Q: The target is protein/nucleic acid deglycase 3.

Target sequence: MTKVAVMIAPGCEEIEALTPVDVFRRLGIETTMVGLDDRQVMGAHQITLTCDTSLAEVGEGLLGFDCVVFPGGSGGAKALRDDDRLMQLMQRRQQAGEWNAAMCAAPIAFARYGLLDGHDYTCFPGIEQTTTQVAPSGRFHEDITVVDEKGKLITSRGPATALAFAYCIADALGVDAAEVRRQMLYPYLLENNH

Starting minibinder: GFKIVPGYNLDELTPEERALVYSTGKKFDALIDAAFAVVYYGFEYAEENFAGAKTFDELVARFDALQKEYFDSFNAELAAIREANQ

Backbone model:
Amino acid sequence: MTKVAVMIAPGCEEIEALTPVDVFRRLGIETTMVGLDDRQVMGAHQITLTCDTSLAEVGEGLLGFDCVVFPGGSGGAKALRDDDRLMQLMQRRQQAGEWNAAMCAAPIAFARYGLLDGHDYTCFPGIEQTTTQVAPSGRFHEDITVVDEKGKLITSRGPATALAFAYCIADALGVDAAEVRRQMLYPYLLENNH
Amino acid sequence: GFKIVPGYNLDELTPEERALVYSTGKKFDALIDAAFAVVYYGFEYAEENFAGAKTFDELVARFDALQKEYFDSFNAELAAIREANQ
Repeated sequence: MTKVAVMIAPGCEEIEALTPVDVFRRLGIETTMVGLDDRQVMGAHQITLTCDTSLAEVGEGLLGFDCVVFPGGSGGAKALRDDDRLMQLMQRRQQAGEWNAAMCAAPIAFARYGLLDGHDYTCFPGIEQTTTQVAPSGRFHEDITVVDEKGKLITSRGPATALAFAYCIADALGVDAAEVRRQMLYPYLLENNH
Repeated sequence: GFKIVPGYNLDELTPEERALVYSTGKKFDALIDAAFAVVYYGFEYAEENFAGAKTFDELVARFDALQKEYFDSFNAELAAIREANQ
């Protein structure tokens, strides 16, 4: 069974945190909301999220997820970036060839961890000025989503791209998202833009 | 290890160089917070750090420019520290 963890830290972008959880659960992916410290987390727009577990409770179990997803939000991204327990686990995940995903400001954490080195990625406009300095061998792109197959790395840009991000992750994990994407009216939205 | 400013291994830096990396990192964190305050709460929050920015494109341009300025200042200060310790 495909298993995904979504890391939730104080100041996270709520759209970016909950959209992957919502999409993956529609797809039958076992999806766990992991609080960085507390299970109750206040997001950047003052929405309180109650997570399924915490990083302390998951511990090395984080290595067993098929993908670990970092939502953005400047506060959330910095908290994830600065946690050494999480950094060491994420480094071990990449060394083991497991998928990791980040969006918006969250790639600053991956940059600090060394996960962007030599790989393709994107981020929120302006954040690349920091990530290119911290990870100069990383290759920044402005695409809606970026997949680096060698690094098992998936990134995206902001709240409006959260659905595309989630569908891209599902595709990388071998989960057919076409029917859920249709049911969520994603192709309708793209074809009937305003 | 705190790696906010160019991929320096903190263990290979002198205490003075490490202090510069830490202070510079705090400036970047504050600037990122200031940019996202505008994105979250509106352009009245641009006045302190991004005066004159009235659109998202202008905000990003100012954010880019200030980050470049901070990196240039960091590099100049690092070079001065290393020159003084020769």

A: The structures and binding outcomes here are all computer predictions, not measurements.

Q: With the starting design as the template, what does tryptophan in place of the binder's Ile32 do?

A: Ile32, in helix 1, rests against the target's Ile127. The calculation strongly disfavors this variant and cannot place it reliably on the target. The bulky indole probably does not fit the space that isoleucine occupies.

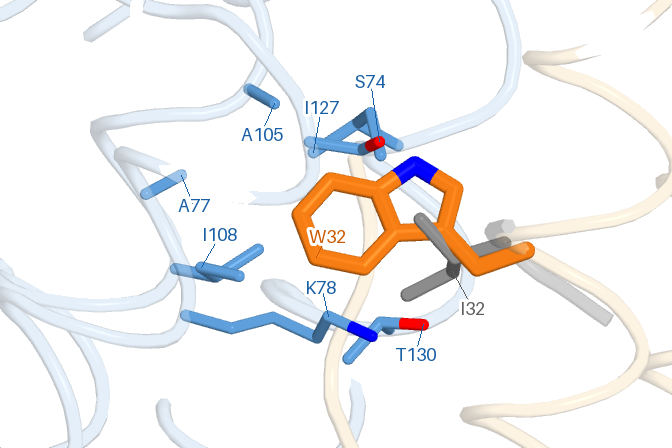
Tryptophan (orange) in place of Ile32 (gray), overlaid on the template's pose, with target residues including Lys78, Ala105 and Ile127 in blue. Only one of the repeated predictions is pictured each time, with dashes for its possible hydrogen bonds; the text counts only contacts that most of the models share.

Q: And threonine in place of Phe36, on the same helix?

A: Phe36 nestles among the target's Ser74, Cys104, Ala105, Phe124 and Ile127. This replacement is heavily disfavored, and no dependable pose emerges. A small, polar side chain presumably leaves that largely nonpolar pocket unfilled.

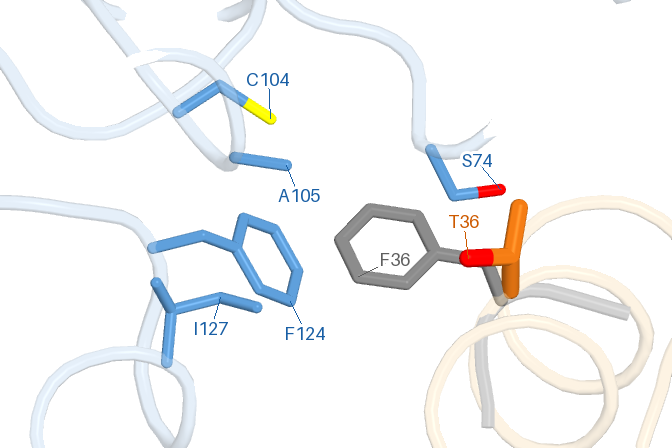
Threonine in place of Phe36, overlaid on the template's pose, with target Ser74, Cys104, Ala105, Phe124 and Ile127.

Q: What about lysine in place of Phe2, together with aspartate in place of Tyr40?

A: Phe2, in the opening loop, only grazes target Arg81, Asp82 and Arg112. Tyr40, in helix 1, lies against target Ala44 and His45 and hydrogen-bonds to the backbone of Ser74. The calculation favors the pair, and this variant becomes the template. Asp40 sits against His45 and makes a backbone hydrogen bond to it. Lys2 has no lasting contact in this model, but the binder's Lys3 gains a salt bridge to target Asp117. Either replacement could be responsible.

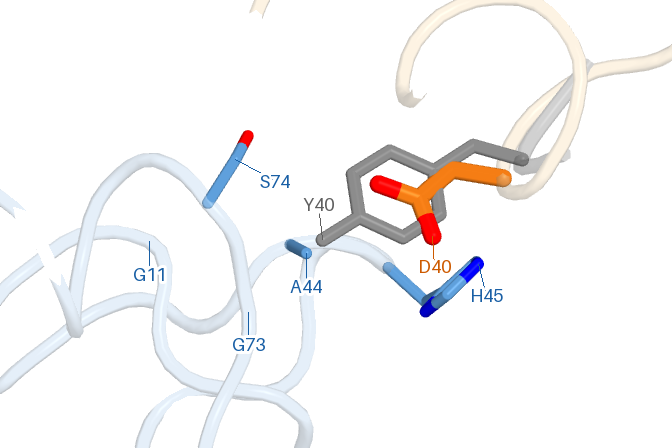
Aspartate in place of Tyr40, near target Ala44, His45 and Ser74.

Q: How does leucine in place of Pro6 fare?

A: Pro6, also in the opening loop, brushes target Gln133 and Val134. Leucine is favored and carried forward. It makes only light contact with Val134, but the binder's Ile4 now meets target Arg112 and forms a backbone hydrogen bond to it, while Lys3 lets go of target Arg112 and Asp117. Removing proline's backbone constraint may let the loop settle differently.

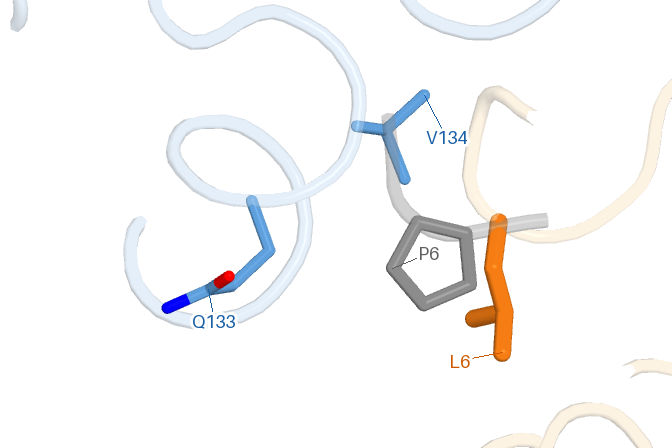
Leucine in place of Pro6, with target Gln133 and Val134.

Q: What happens with proline in place of Phe43?

A: Phe43, in helix 2, has no persistent contact with the target. The prediction hardly moves, so the template stays. Proline makes no lasting contact either. It often disrupts helices, but this position off the interface seems to tolerate it.

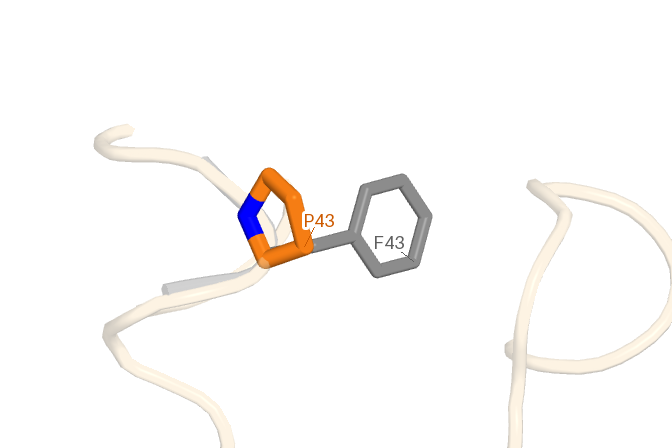
Proline in place of Phe43, with no target residue near enough to draw.

Q: And histidine in place of Asn75?

A: Asn75, in helix 3, just reaches target Gln133. The calculation has no real preference, and asparagine is kept. Histidine does hydrogen-bond to Gln133, but such a bond at the rim may do little more than replace one to water.

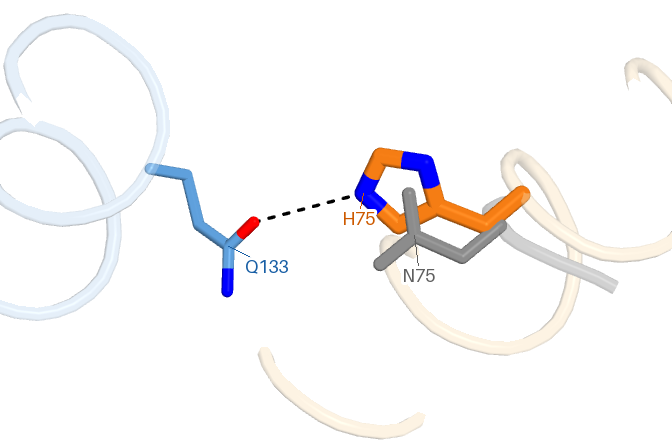
Histidine in place of Asn75, beside target Gln133.

Q: What of isoleucine in place of Leu6, with glutamate in place of Asp29?

A: Leu6 skims target Val134, while Asp29, in helix 1, leans on target Lys78 and forms a salt bridge with Arg81. Together the replacements are strongly disfavored. Ile6 lightly touches Gln133 and Val134. Glu29 keeps the salt bridge but comes close to the target's negative Asp82. The binder's Ile4 also loses target Arg112, and its Phe71 loses target Thr130. Repulsion from the longer acid or a shifted loop could be the cause, but neither replacement is isolated.

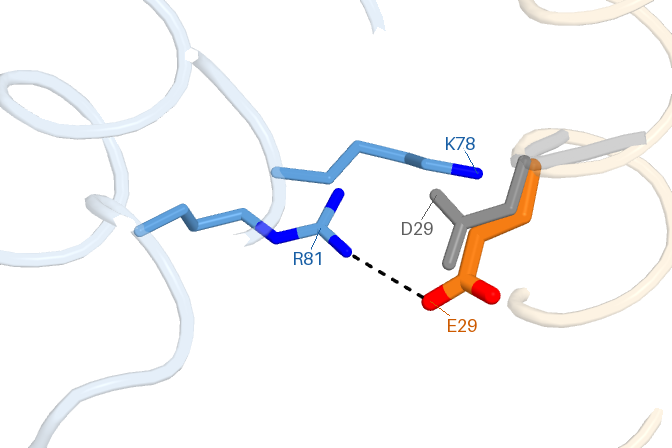
Glutamate in place of Asp29, with target Lys78 and Arg81.

Q: What does asparagine in place of Phe71 do?

A: Phe71, in helix 3, covers target Thr130 and Gln133. Asparagine is disfavored by a wide margin, and the variant's placement becomes uncertain. The broad ring likely supplies a packing surface that a small amide cannot.

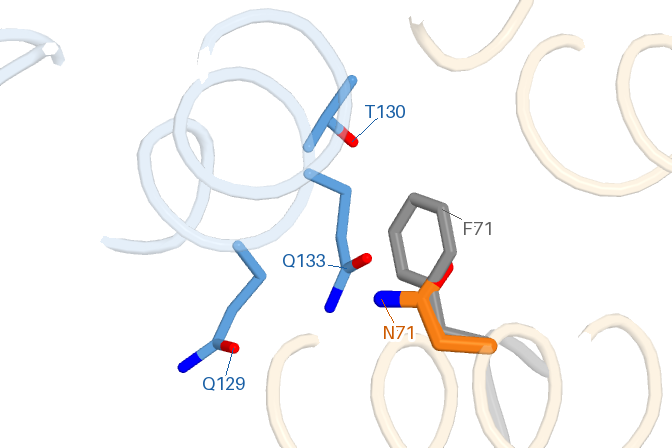
Asparagine in place of Phe71, overlaid on the template's pose, with target Gln129, Thr130 and Gln133.

Q: And tyrosine in place of Gln67, one helical turn away?

A: Gln67 hydrogen-bonds to target Thr130 and the backbone of Gly126, and lies along Gln129. The calculation strongly disfavors tyrosine. Its ring touches Gln129 and Thr130, but the hydrogen bonds vanish. The binder's Phe63 gains contact with Gln129, while Phe71 loses Thr130 and Ile4 loses Arg112. The slim amide seems to suit this polar site, where a ring may push the binder out of position.

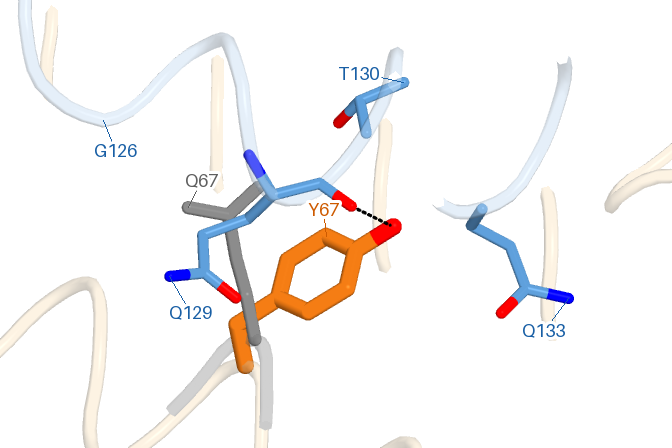
Tyrosine in place of Gln67, with target Gly126, Gln129, Thr130 and Gln133.

Q: How about tryptophan in place of Ile4, plus threonine in place of Phe63?

A: Ile4 holds target Arg112 through packing and a backbone hydrogen bond, and Phe63, in helix 3, lies over target Gly126. This variant is disfavored. Trp4 merely grazes Arg112, and Thr63 has no consistent partner. Either loss of contact might account for the result.

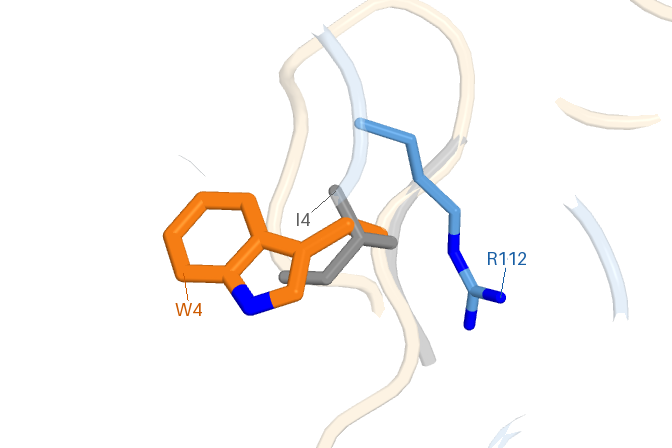
Tryptophan in place of Ile4, beside target Arg112.

Q: What comes of tyrosine in place of Lys2, with valine in place of Ala53?

A: In the current template, Lys2 brushes target Asp84 and Arg112, while Ala53, in a loop, has no regular target contact. The pair is neither favored nor disfavored, and is not kept. Tyr2 rests against target Asp82 and Arg112, with a hydrogen bond to Asp82 and a backbone one to Asp84, and Val53 stays off the interface. The added contacts do not explain the unchanged outcome.

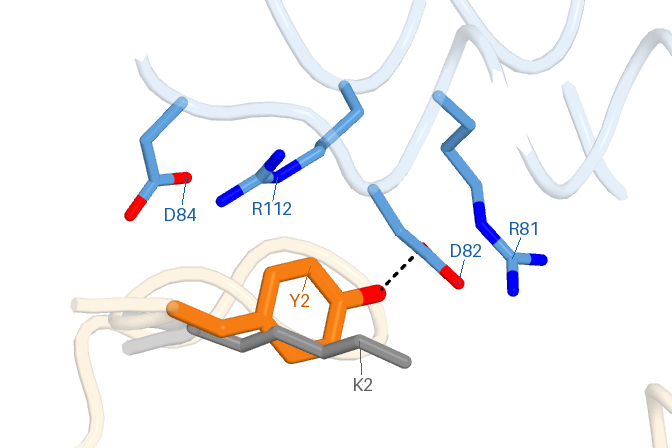
Tyrosine in place of Lys2, with target Arg81, Asp82, Asp84 and Arg112.

Q: And isoleucine in place of Phe28?

A: Phe28, in helix 1, makes glancing contact with target Thr130. The calculation favors isoleucine, which joins the template. Its own contact is just as faint, but the binder's Gln67 gains a hydrogen bond to the backbone of Thr130. The benefit may be indirect, with a smaller side chain letting helix 3 seat better.

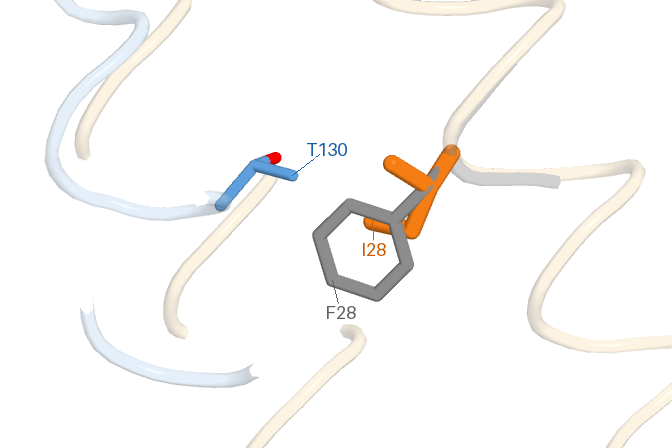
Isoleucine in place of Phe28, near target Thr130.

Q: How does tyrosine in place of Phe71 compare?

A: Phe71 still lies against target Thr130 and Gln133. The two come out about level, so phenylalanine stays. Tyrosine preserves that packing and adds a hydrogen bond to Thr130. Taken with the asparagine variant, this suggests that the ring matters and the hydroxyl adds little.

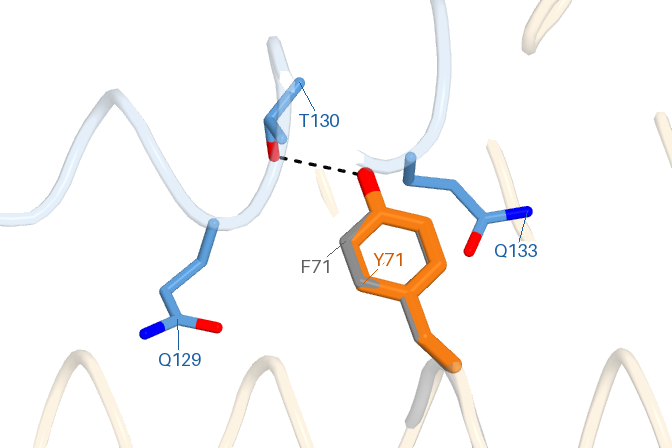
Tyrosine in place of Phe71, with target Gln129, Thr130 and Gln133.

Q: What about isoleucine in place of Phe36?

A: Phe36 occupies the target pocket of Ser74, Cys104, Ala105, Phe124 and Ile127. Isoleucine is disfavored. It reaches only Ser74 and Phe124, although the binder's Ile32 and Phe63 pick up target Thr130 and Ile127, respectively, and its Asp33 hydrogen-bonds to Ser74. Like threonine, isoleucine is probably too small for the pocket, though being nonpolar may soften the loss.

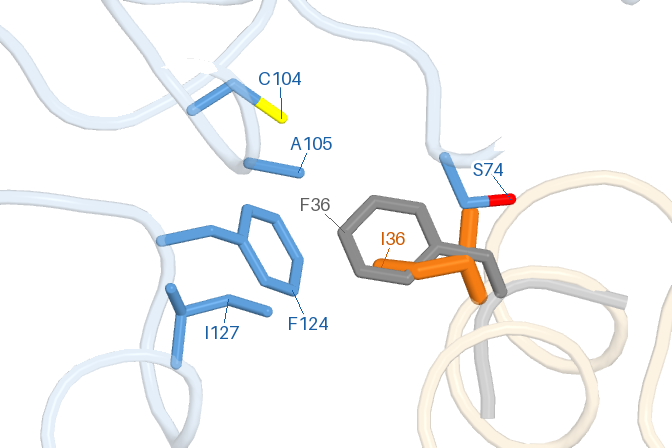
Isoleucine in place of Phe36, among target Ser74, Cys104, Ala105, Phe124 and Ile127.

Q: And tyrosine in place of Lys2, on its own?

A: In this template, Lys2 contacts target Asp82 and Arg112, forming a salt bridge with Asp82 while lying near the like-charged Arg81. The calculation is essentially indifferent, and lysine remains. Tyr2 now only skims Arg112. Lysine's attraction and repulsion may roughly cancel, and the shifting contacts suggest a mobile chain end.

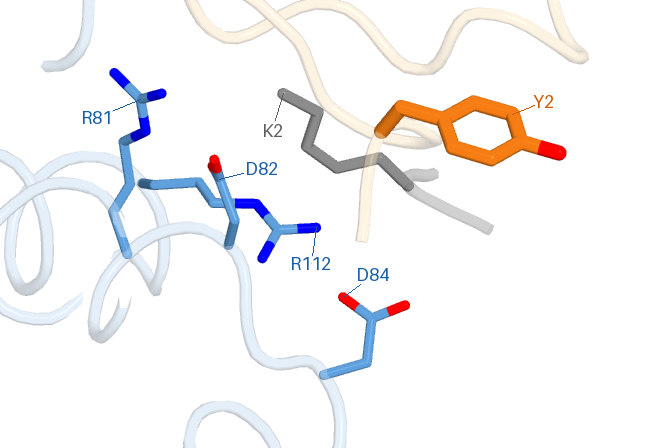
Tyrosine in place of Lys2, near target Arg81, Asp82, Asp84 and Arg112.

Q: What does alanine in place of Lys2 do alongside tyrosine in place of Gln67?

A: Lys2 sits by target Arg81, Asp82 and Arg112 as before. Gln67 lies along target Gln129 and hydrogen-bonds to Thr130 and to the backbones of Gly126 and Thr130. The combination is heavily disfavored. Ala2 scarcely reaches Arg112. Tyr67 touches Gln129 and Thr130, trading glutamine's hydrogen bonds for a bond to the backbone of Gln129. The binder's Phe63 gains Gln129, but Phe71 loses Thr130 and Asn75 loses a hydrogen bond to target Gln133. Tyr67 is the likelier cause, since it is strongly disfavored alone on an earlier template.

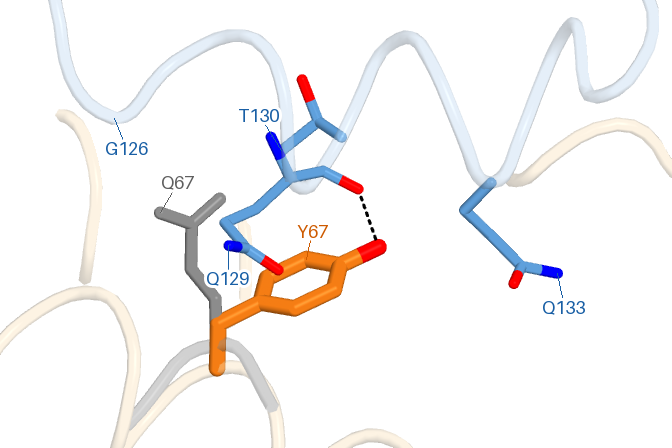
Tyrosine in place of Gln67, beside target Gly126, Gln129, Thr130 and Gln133.

Q: Which design is best overall?

A: It is the template carrying Lys2, Leu6, Ile28 and Asp40. The calculation strongly favors it over the start and models its interface with confidence.

Final sequence: GKKIVLGYNLDELTPEERALVYSTGKKIDALIDAAFAVVDYGFEYAEENFAGAKTFDELVARFDALQKEYFDSFNAELAAIREANQ

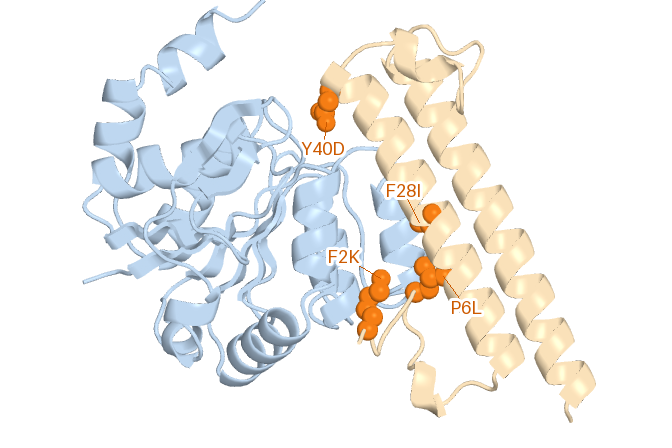
The final complex, with the target pale blue, the binder pale orange and side chains that differ from the start as orange spheres.

Q: What does this target want from a binder?

A: The predictions favor a closely fitted nonpolar center: phenylalanine at binder position 36 in the pocket by target Cys104 and Phe124, and a moderately sized residue such as isoleucine at 32 against target Ile127. On helix 3, they favor glutamine at 67, hydrogen-bonding to target Gly126 and Thr130, and an aromatic ring at 71.

Around that center, the best model pairs the binder's Asp29 and Asp33 with target Arg81 and Lys78, Asp40 with His45, and Ile4 with Arg112. The binder's nonpolar Val39, Phe56, Val60 and Phe63 cover the target loop from Phe124 to Gly126. Leucine at 6 and isoleucine at 28 appear to help indirectly, while positions 2, 43, 53 and 75 seem to allow some variation.

The predictions argue against shrinking 36 or 71, and against tryptophan at 32 or tyrosine at 67. Lengthening the acid at 29, enlarging 4 and shrinking 63 are suspect too, though only on evidence from paired replacements. An extra hydrogen bond at the rim does not by itself promise better predicted binding.